The target was an HTH arsR-type domain-containing protein from Candidatus Micrarchaeota, possibly a single domain of it.

Target sequence: MDSFSLFSALGDRTRFELVLALAKGEKCACELPAIVGRAQPTVSLQLKRLVEAGVLSSRKDGRKVLYRLSSVRVRAVLKAAGAIS

Starting antibody Fv, numbered sequentially along each chain: VH: DVQLQESGPSLVKPSQTLSLTCSVTGDSDTSGASSWIRKFPGNRLEYMGYVNLFGTQGYNPSLKSRISITRDTSKNQYYLDLNSVTTEDTATYYCANMGYIYWGQGTLVTVSA VL: DIVLTQSPATLSVTPGNSVSLSCRASQSVDILLHWYQQKSHESPRLLIKYADTRVSGIPSRFSGSGSGTDFTLSINSVETEDFGMYFCQQLYSQIPTFGGGTKLEIK

Here is the predicted structure of the unmutated complex.
Amino acid sequence: MDSFSLFSALGDRTRFELVLALAKGEKCACELPAIVGRAQPTVSLQLKRLVEAGVLSSRKDGRKVLYRLSSVRVRAVLKAAGAIS
Amino acid sequence: DVQLQESGPSLVKPSQTLSLTCSVTGDSDTSGASSWIRKFPGNRLEYMGYVNLFGTQGYNPSLKSRISITRDTSKNQYYLDLNSVTTEDTATYYCANMGYIYWGQGTLVTVSA
Amino acid sequence: DIVLTQSPATLSVTPGNSVSLSCRASQSVDILLHWYQQKSHESPRLLIKYADTRVSGIPSRFSGSGSGTDFTLSINSVETEDFGMYFCQQLYSQIPTFGGGTKLEIK
Repeated sequence: MDSFSLFSALGDRTRFELVLALAKGEKCACELPAIVGRAQPTVSLQLKRLVEAGVLSSRKDGRKVLYRLSSVRVRAVLKAAGAIS
Repeated sequence: DVQLQESGPSLVKPSQTLSLTCSVTGDSDTSGASSWIRKFPGNRLEYMGYVNLFGTQGYNPSLKSRISITRDTSKNQYYLDLNSVTTEDTATYYCANMGYIYWGQGTLVTVSA
Repeated sequence: DIVLTQSPATLSVTPGNSVSLSCRASQSVDILLHWYQQKSHESPRLLIKYADTRVSGIPSRFSGSGSGTDFTLSINSVETEDFGMYFCQQLYSQIPTFGGGTKLEIK
């Protein structure tokens, strides 16, 4: 994942908020709409884009899909930007 | 654990603004966003709106431009303002976290002349 | 807008018997459906989140099932403390609306 792709993926408010929510730990896709205040279809689309960009990883757990930050690099960029501590 | 408590007037006159405060104590991750829900006489629940951790608001269209939900993160408090109330706004008002695990005890607000 | 229709409006049951409560959505809400219990003079209590996941501390006699438009809350061997109102809530749209409720009462 190159730097332009990383910043491009984070350049949407919904995607940025999703990444910040997931910086606190792995979460089910079903939890994220309530956290970011968006409808499920919007959240699902943006999560797919974040996975395709290499910012997030996903895994299945029964009927649920869990998401997490894909790498230490993503976390380090968020920390350097002051978005997380 | 998270605790929520509603506070504000129990009696409001028609045409006035109903203003309520939700005070949140405990884990900041689960207390970073708040919803307001009310229960009318007759046991009907209405979701009023929310403000999330990022300051994004969402309001029930049935309340149109009468509603405002705001927050003060330094005080861990969330505010509901409902303008131009009528007797039809008489209800028990609850605040809840966005996961709906934690609810305040509710406060009955009566709108009458 | 998504309408949730709960049935029956009132359900009378003898303690020890099992019951099922229905919530039907006017369009698919996937698994984004919560179930609540509300007793007189209490706040709503979340029982089941996301159609089938029991909240920690909720007795195992409560279970949820369904997806899409048809959802069921089941209570096996109803106990006297279970009487009260039951609501469903959809979380699919931006504004998560409630159903009209089912009153569970002693027969």

Every structure and every effect on binding described here was computed by prediction, and none was measured.

## Round 1: Heavy Phe54Met and light Ile31Asp

In the starting design, which was the initial baseline, heavy Phe54 in CDR-H2 packed against target Glu17 and Leu20, while light Ile31 in CDR-L1 only grazed target Arg63. Following mutation to Met and Asp, respectively, the antibody was predicted to bind much less tightly. It could not be placed reliably on the target. Losing the rigid aromatic ring may have been costly, but the paired mutations could not be judged separately.

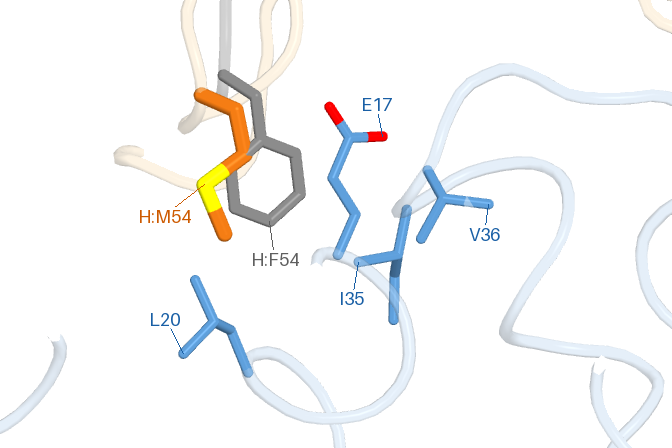
Heavy Phe54Met is shown near target Glu17, Leu20, Ile35 and Val36, with the old side chain gray, the new one orange and target residues blue. In every panel, a dashed line is a polar contact in that particular model; only those that persist from model to model count as bonds in the text.

## Round 2: Heavy Phe54Val and light Tyr50Arg

Heavy Phe54 became Val, and Arg replaced light Tyr50 in CDR-L2, which had packed against target Cys30 and Glu31 and hydrogen-bonded to the Cys30 backbone. In terms of predicted binding, this was a step backward from the baseline. No trustworthy binding geometry emerged. Each mutation removed an aromatic packing surface, so either could have contributed.

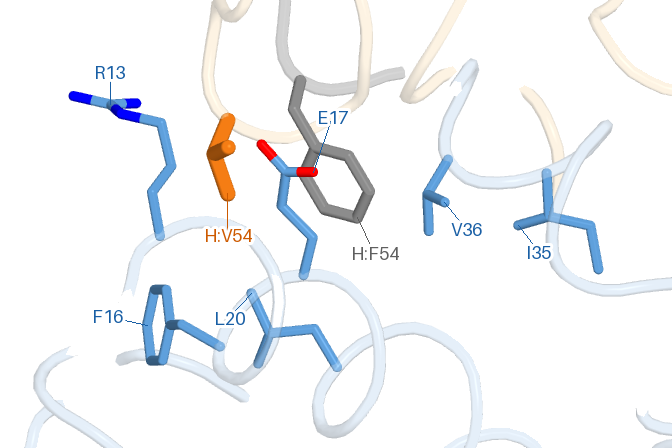
Heavy Phe54Val is shown with target Arg13, Phe16, Glu17 and Leu20.

## Round 3: Heavy Gly32Phe

Heavy Gly32 in CDR-H1 had no persistent contact with the target. The Gly32Phe variant was expected to bind about as well as the baseline. The ring found no stable partner, which probably explained its lack of benefit. Heavy Asp29 lost its salt bridge to target Lys24 and heavy Met98 its packing against target Ala34, at no apparent net cost.

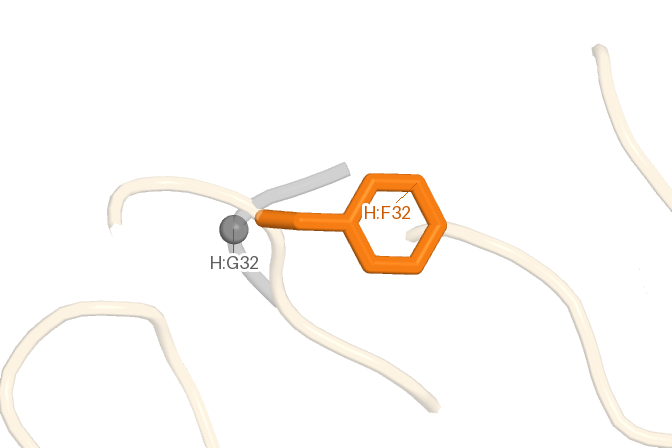
Heavy Gly32Phe is shown with no target residue near enough to draw.

## Round 4: Heavy Met98Gly

Heavy Met98 in CDR-H3, which packed against target Ala34, became Gly. Predicted binding moved sharply upward, and this variant became the baseline.

Gly98 made no lasting contact itself. However, heavy Ala33 gained a backbone-to-backbone hydrogen bond with target Ala34, heavy Asn52 hydrogen-bonded to target Glu17, and light Gln94 packed against target Arg38, while the heavy Asp29 salt bridge disappeared. The bulky methionine had probably prevented neighbouring loops from seating well. A residue can touch the target and still hinder the overall fit.

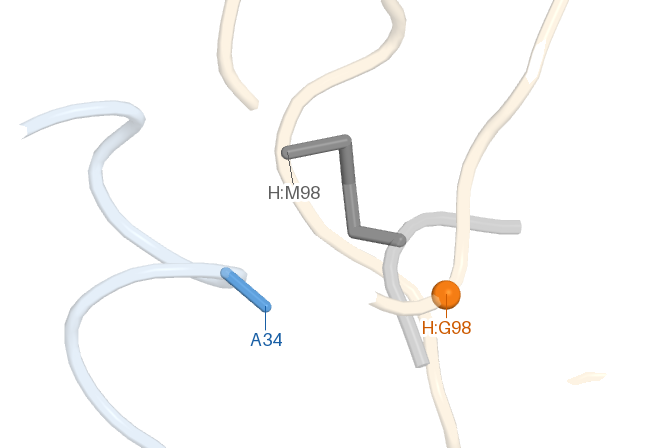
Heavy Met98Gly is shown beside target Ala34.

## Round 5: Light Leu32Tyr and Gln94Glu

Light Leu32 in CDR-L1, which packed against target Gln40 and Pro41, became Tyr. Light Gln94 in CDR-L3, which lay against target Arg38 and hydrogen-bonded to the Gly37 and Ala39 backbone, became Glu. Following these mutations, the antibody was predicted to bind about as tightly as the baseline, and neither was kept.

Tyr32 retained only the Gln40 packing. Glu94 traded the glutamine's contacts for a hydrogen bond to target Thr42, with no salt bridge to Arg38. Gains and losses may have balanced.

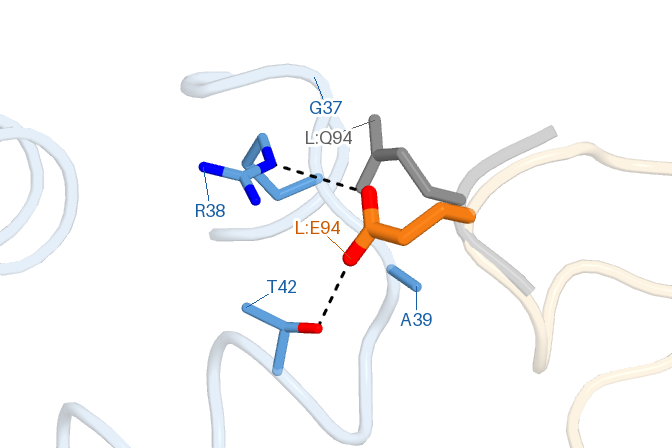
Light Gln94Glu is shown with target Gly37, Arg38, Ala39 and Thr42.

## Round 6: Heavy Tyr50Ile and Gly99Asp

Heavy Tyr50 in CDR-H2, packed against target Gly37, became Ile, and heavy Gly99 in CDR-H3, which brushed target Ala34, became Asp. For predicted binding, the pair was a large step backward.

Ile50 merely skimmed Ala34 and Gly37, and Asp99 found no partner. Heavy Ala33 lost its backbone bond and light Gln94 lost its hold on target Arg38 and Ala39, despite light-chain gains at target Cys30, Glu31 and Arg63. Poorer coverage of the exposed Gly37 backbone or an unpaired charge near Ala34 could have been responsible.

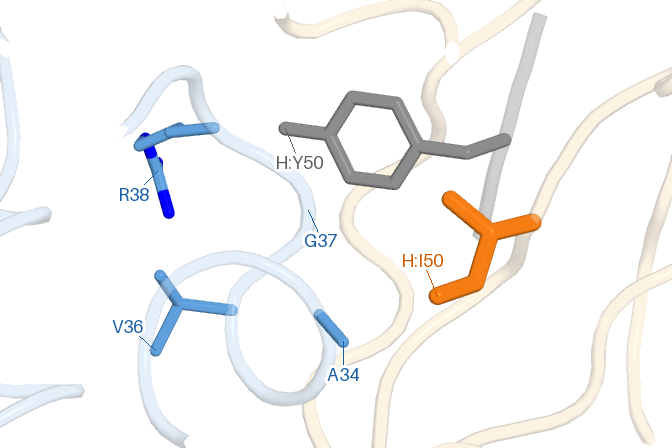
Heavy Tyr50Ile is shown with target Ala34, Val36, Gly37 and Arg38.

## Round 7: Heavy Gly99Tyr

Heavy Gly99, only lightly touching target Ala34, was replaced by Tyr. The modelled interface bound essentially no differently, so Gly stayed. The ring packed against target Pro33 and Ala34, suggesting room for bulk here, but the contacts did not explain why this brought no gain.

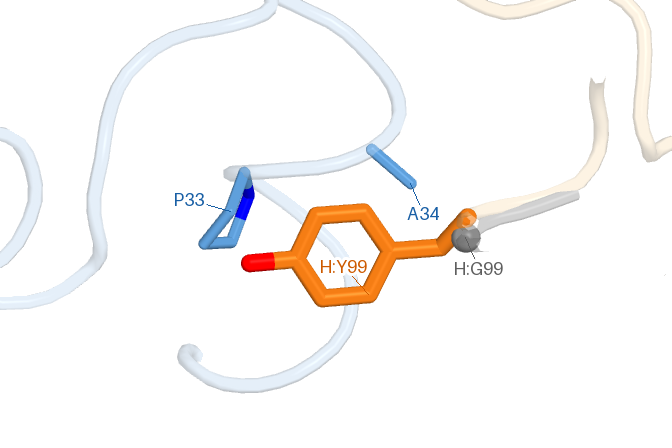
Heavy Gly99Tyr is shown beside target Pro33 and Ala34.

## Round 8: Heavy Asp29Ile

Heavy Asp29 in CDR-H1, which no longer held any steady target contact, became Ile. Computed binding went steeply downward.

Ile29 also stayed clear of the target, yet the interface rearranged. Heavy Asn52 and Leu53 engaged target Ile35, while heavy Ala33, heavy Asn52 and light Gln94 lost hydrogen bonds to target Ala34, Glu17 and Ala39, respectively. The effect appeared indirect, perhaps because aspartate had helped shape its loop.

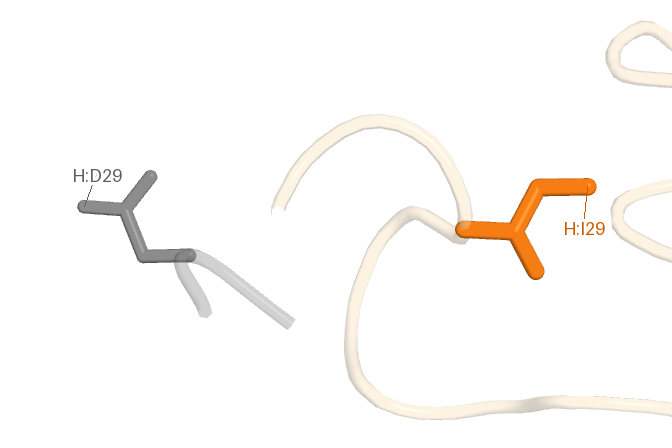
Heavy Asp29Ile is shown with the old binder laid onto the new pose and no target residue within drawing range.

## Round 9: Heavy Phe54Arg

Heavy Phe54, still resting on target Glu17 and Leu20, became Arg. Following this mutation alone, the antibody was predicted to bind far less tightly, and its placement became uncertain. Although arginine could in principle pair with Glu17, a flexible, charged side chain was probably a poor substitute for a ring covering Leu20.

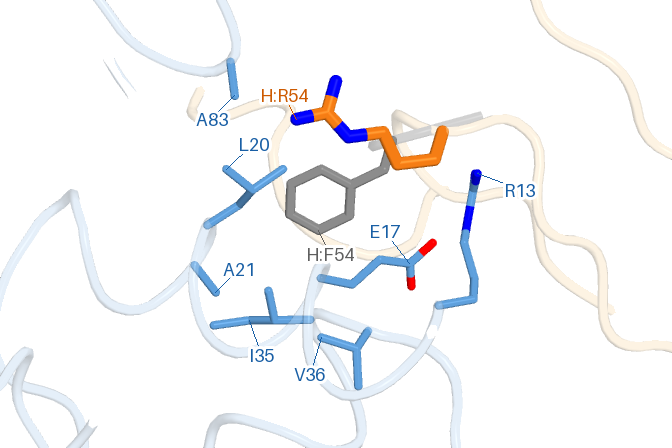
Heavy Phe54Arg is shown among target Arg13, Glu17, Leu20 and Ala21.

## Round 10: Heavy Tyr50Trp and Asn52Val

Heavy Tyr50, lying against target Gly37, became Trp. Heavy Asn52 in CDR-H2, which hydrogen-bonded to target Glu17 and to the backbone of Val36 while packing against the latter, became Val. In predicted binding, this was a major setback, and no dependable complex was obtained. Valine's side chain cannot form hydrogen bonds, and tryptophan may have crowded the site, but their effects were not separated.

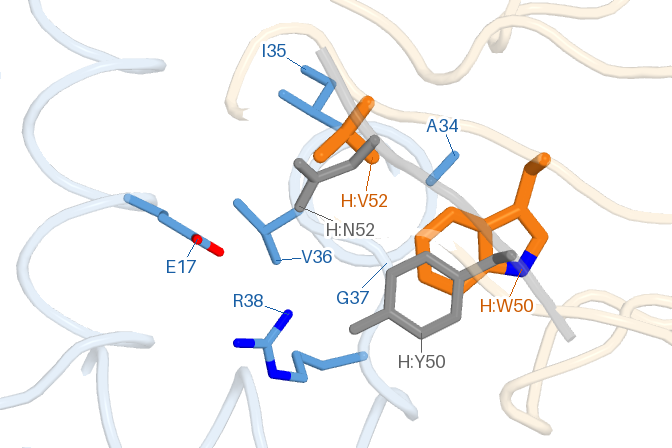
Heavy Tyr50Trp and Asn52Val are shown with target Glu17, Val36, Gly37 and Arg38.

## Round 11: Heavy Ala33Leu and light Leu32Asn

Heavy Ala33 in CDR-H1, backbone-bonded to target Ala34, became Leu, and light Leu32, packed against target Gln40 and Pro41, became Asn. This variant's interface was predicted to bind better, and both mutations entered the baseline.

Leu33 exchanged the backbone bond for packing against target Ala34, Ile35 and Gly37. Asn32 hydrogen-bonded to target Gln40 and packed against Cys30. Light Ile31 also gained packing with target Cys30 and Lys64, and light Tyr50 with Glu31, although light Gln94 lost its bond to Ala39. Leucine plausibly suited the nonpolar patch and asparagine the glutamine, but neither could be credited alone.

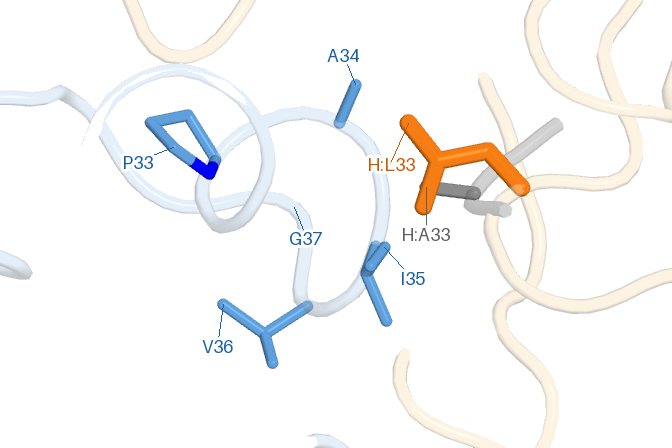
Heavy Ala33Leu is shown with target Pro33, Ala34, Ile35 and Gly37.

## Round 12: Heavy Ser31Asn

Heavy Ser31 in CDR-H1, which scarcely reached target Lys24, became Asn. Predicted binding moved in neither direction, and the baseline stood. Asn31 packed against Lys24 and hydrogen-bonded to it, while light Gln94 lost its packing with target Arg38. The changes may have offset each other, and bonds to an exposed lysine often add little because water competes for them.

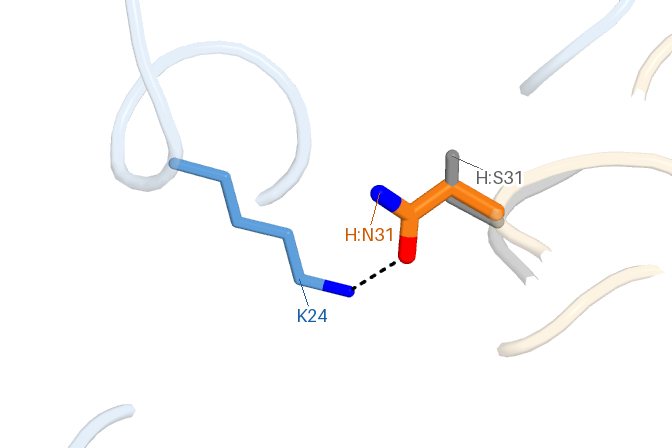
Heavy Ser31Asn is shown beside target Lys24.

## Round 13: Heavy Phe54Tyr and light Tyr92Leu

Heavy Phe54, now backbone-bonded to target Arg13 as well as packed against Glu17 and Leu20, became Tyr. Light Tyr92 in CDR-L3, which covered target Gln40 and Pro41 and shared a backbone bond with Gln40, became Leu. Following both mutations, the antibody was expected to bind much more weakly.

Tyr54 kept the packing but swapped the Arg13 bond for one to the target Ala21 backbone. Leu92 kept its Gln40 contacts but lost Pro41. Light Asn32 and Gly66 lost bonds to target Gln40 and Arg63, while light Tyr50 gained one to the Cys30 backbone. Either the added hydroxyl or the loss of aromatic packing on proline could have unsettled the fit.

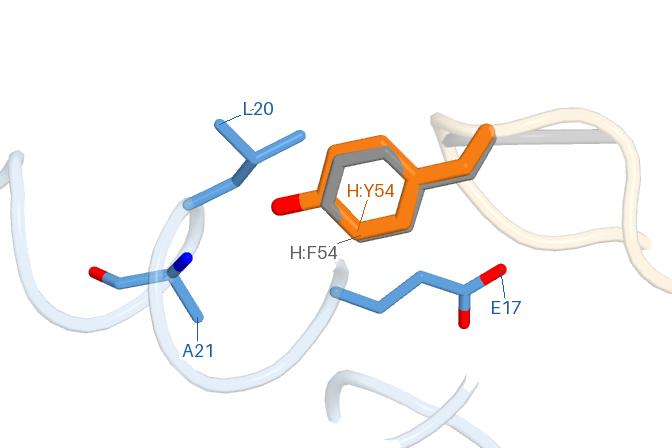
Heavy Phe54Tyr is shown with target Glu17, Leu20 and Ala21.

## Round 14: Heavy Phe54Lys

Heavy Phe54, with the same contacts to target Arg13, Glu17 and Leu20, became Lys. Predicted binding fell far below that of the baseline.

Lys54 made only glancing contact with Glu17 and Leu20. Heavy Asn52 lost its bonds to target Glu17 and Val36, and heavy Leu33 its packing against Ile35. The phenyl ring therefore seemed to support neighbouring contacts as well as its own.

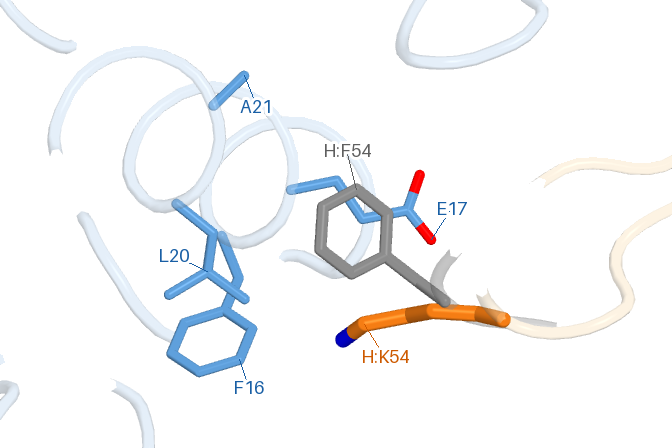
Heavy Phe54Lys is shown with target Phe16, Glu17, Leu20 and Ala21.

## Round 15: Light Tyr50Arg

Light Tyr50, packed against target Cys30 and Glu31, became Arg, this time alone. The variant was predicted to bind worse than the baseline.

Arg50 kept only the Cys30 packing and formed no salt bridge with Glu31. Light Ile31 lost contact with target Lys64, and light Gly66 and heavy Phe54 lost backbone bonds to target Arg63 and Arg13. The flat ring apparently fitted this surface better than a flexible, charged side chain.

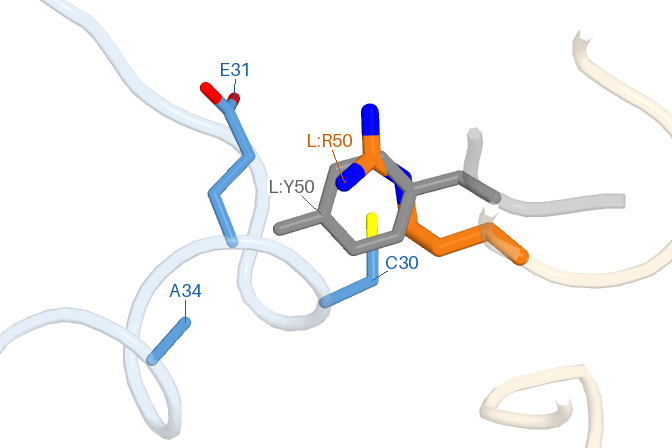
Light Tyr50Arg is shown with target Cys30, Glu31 and Ala34.

## What the predictions favored

The best design came from round 11 and carried heavy Met98Gly, heavy Ala33Leu and light Leu32Asn. Its modelled interface was confident, and it was predicted to bind far better than the starting antibody.

Final sequence: VH: DVQLQESGPSLVKPSQTLSLTCSVTGDSDTSGLSSWIRKFPGNRLEYMGYVNLFGTQGYNPSLKSRISITRDTSKNQYYLDLNSVTTEDTATYYCANGGYIYWGQGTLVTVSA VL: DIVLTQSPATLSVTPGNSVSLSCRASQSVDINLHWYQQKSHESPRLLIKYADTRVSGIPSRFSGSGSGTDFTLSINSVETEDFGMYFCQQLYSQIPTFGGGTKLEIK

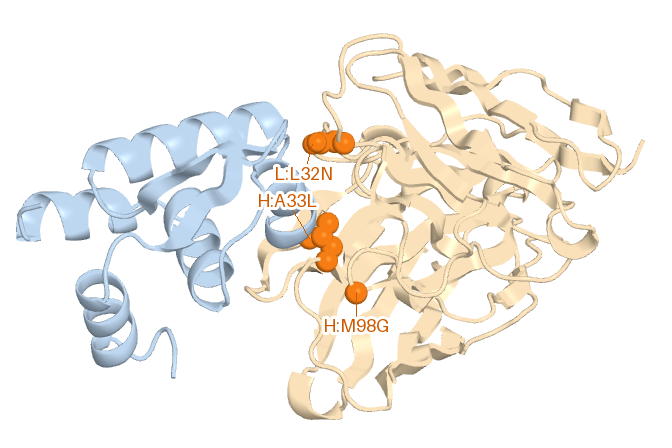
The final complex is shown with the target pale blue, the binder pale orange and side chains differing from the start as orange spheres.

On the heavy chain, the predictions favored a phenyl ring at position 54 over target Glu17 and Leu20, with small polar neighbours, Asn52 and Thr56, hydrogen-bonding to Glu17. Heavy Tyr50 covered target Gly37, nonpolar heavy Leu33 met Ala34 and Ile35, and heavy position 98 did better as Gly than as Met.

On the light chain, they favored aromatic Tyr50 against target Cys30 and Glu31. The best model also placed Tyr92 on target Gln40 and Pro41, and the amides of Asn32 and Gln94 at Gln40 and the Gly37 backbone. Target Arg63 was held by hydrophobic light Ile31, acidic Asp52 and the backbone of framework Gly66, although several of these preferences were never tested individually.

The predictions argued against replacing heavy Phe54 or light Tyr50 with positive charges, even beside target glutamates, and against putting Ile in place of heavy Asp29. Extra contacts from heavy positions 31 and 99 brought no net benefit. Overall, they favored preserving the aromatic anchors and leaving the loops room to settle against the target.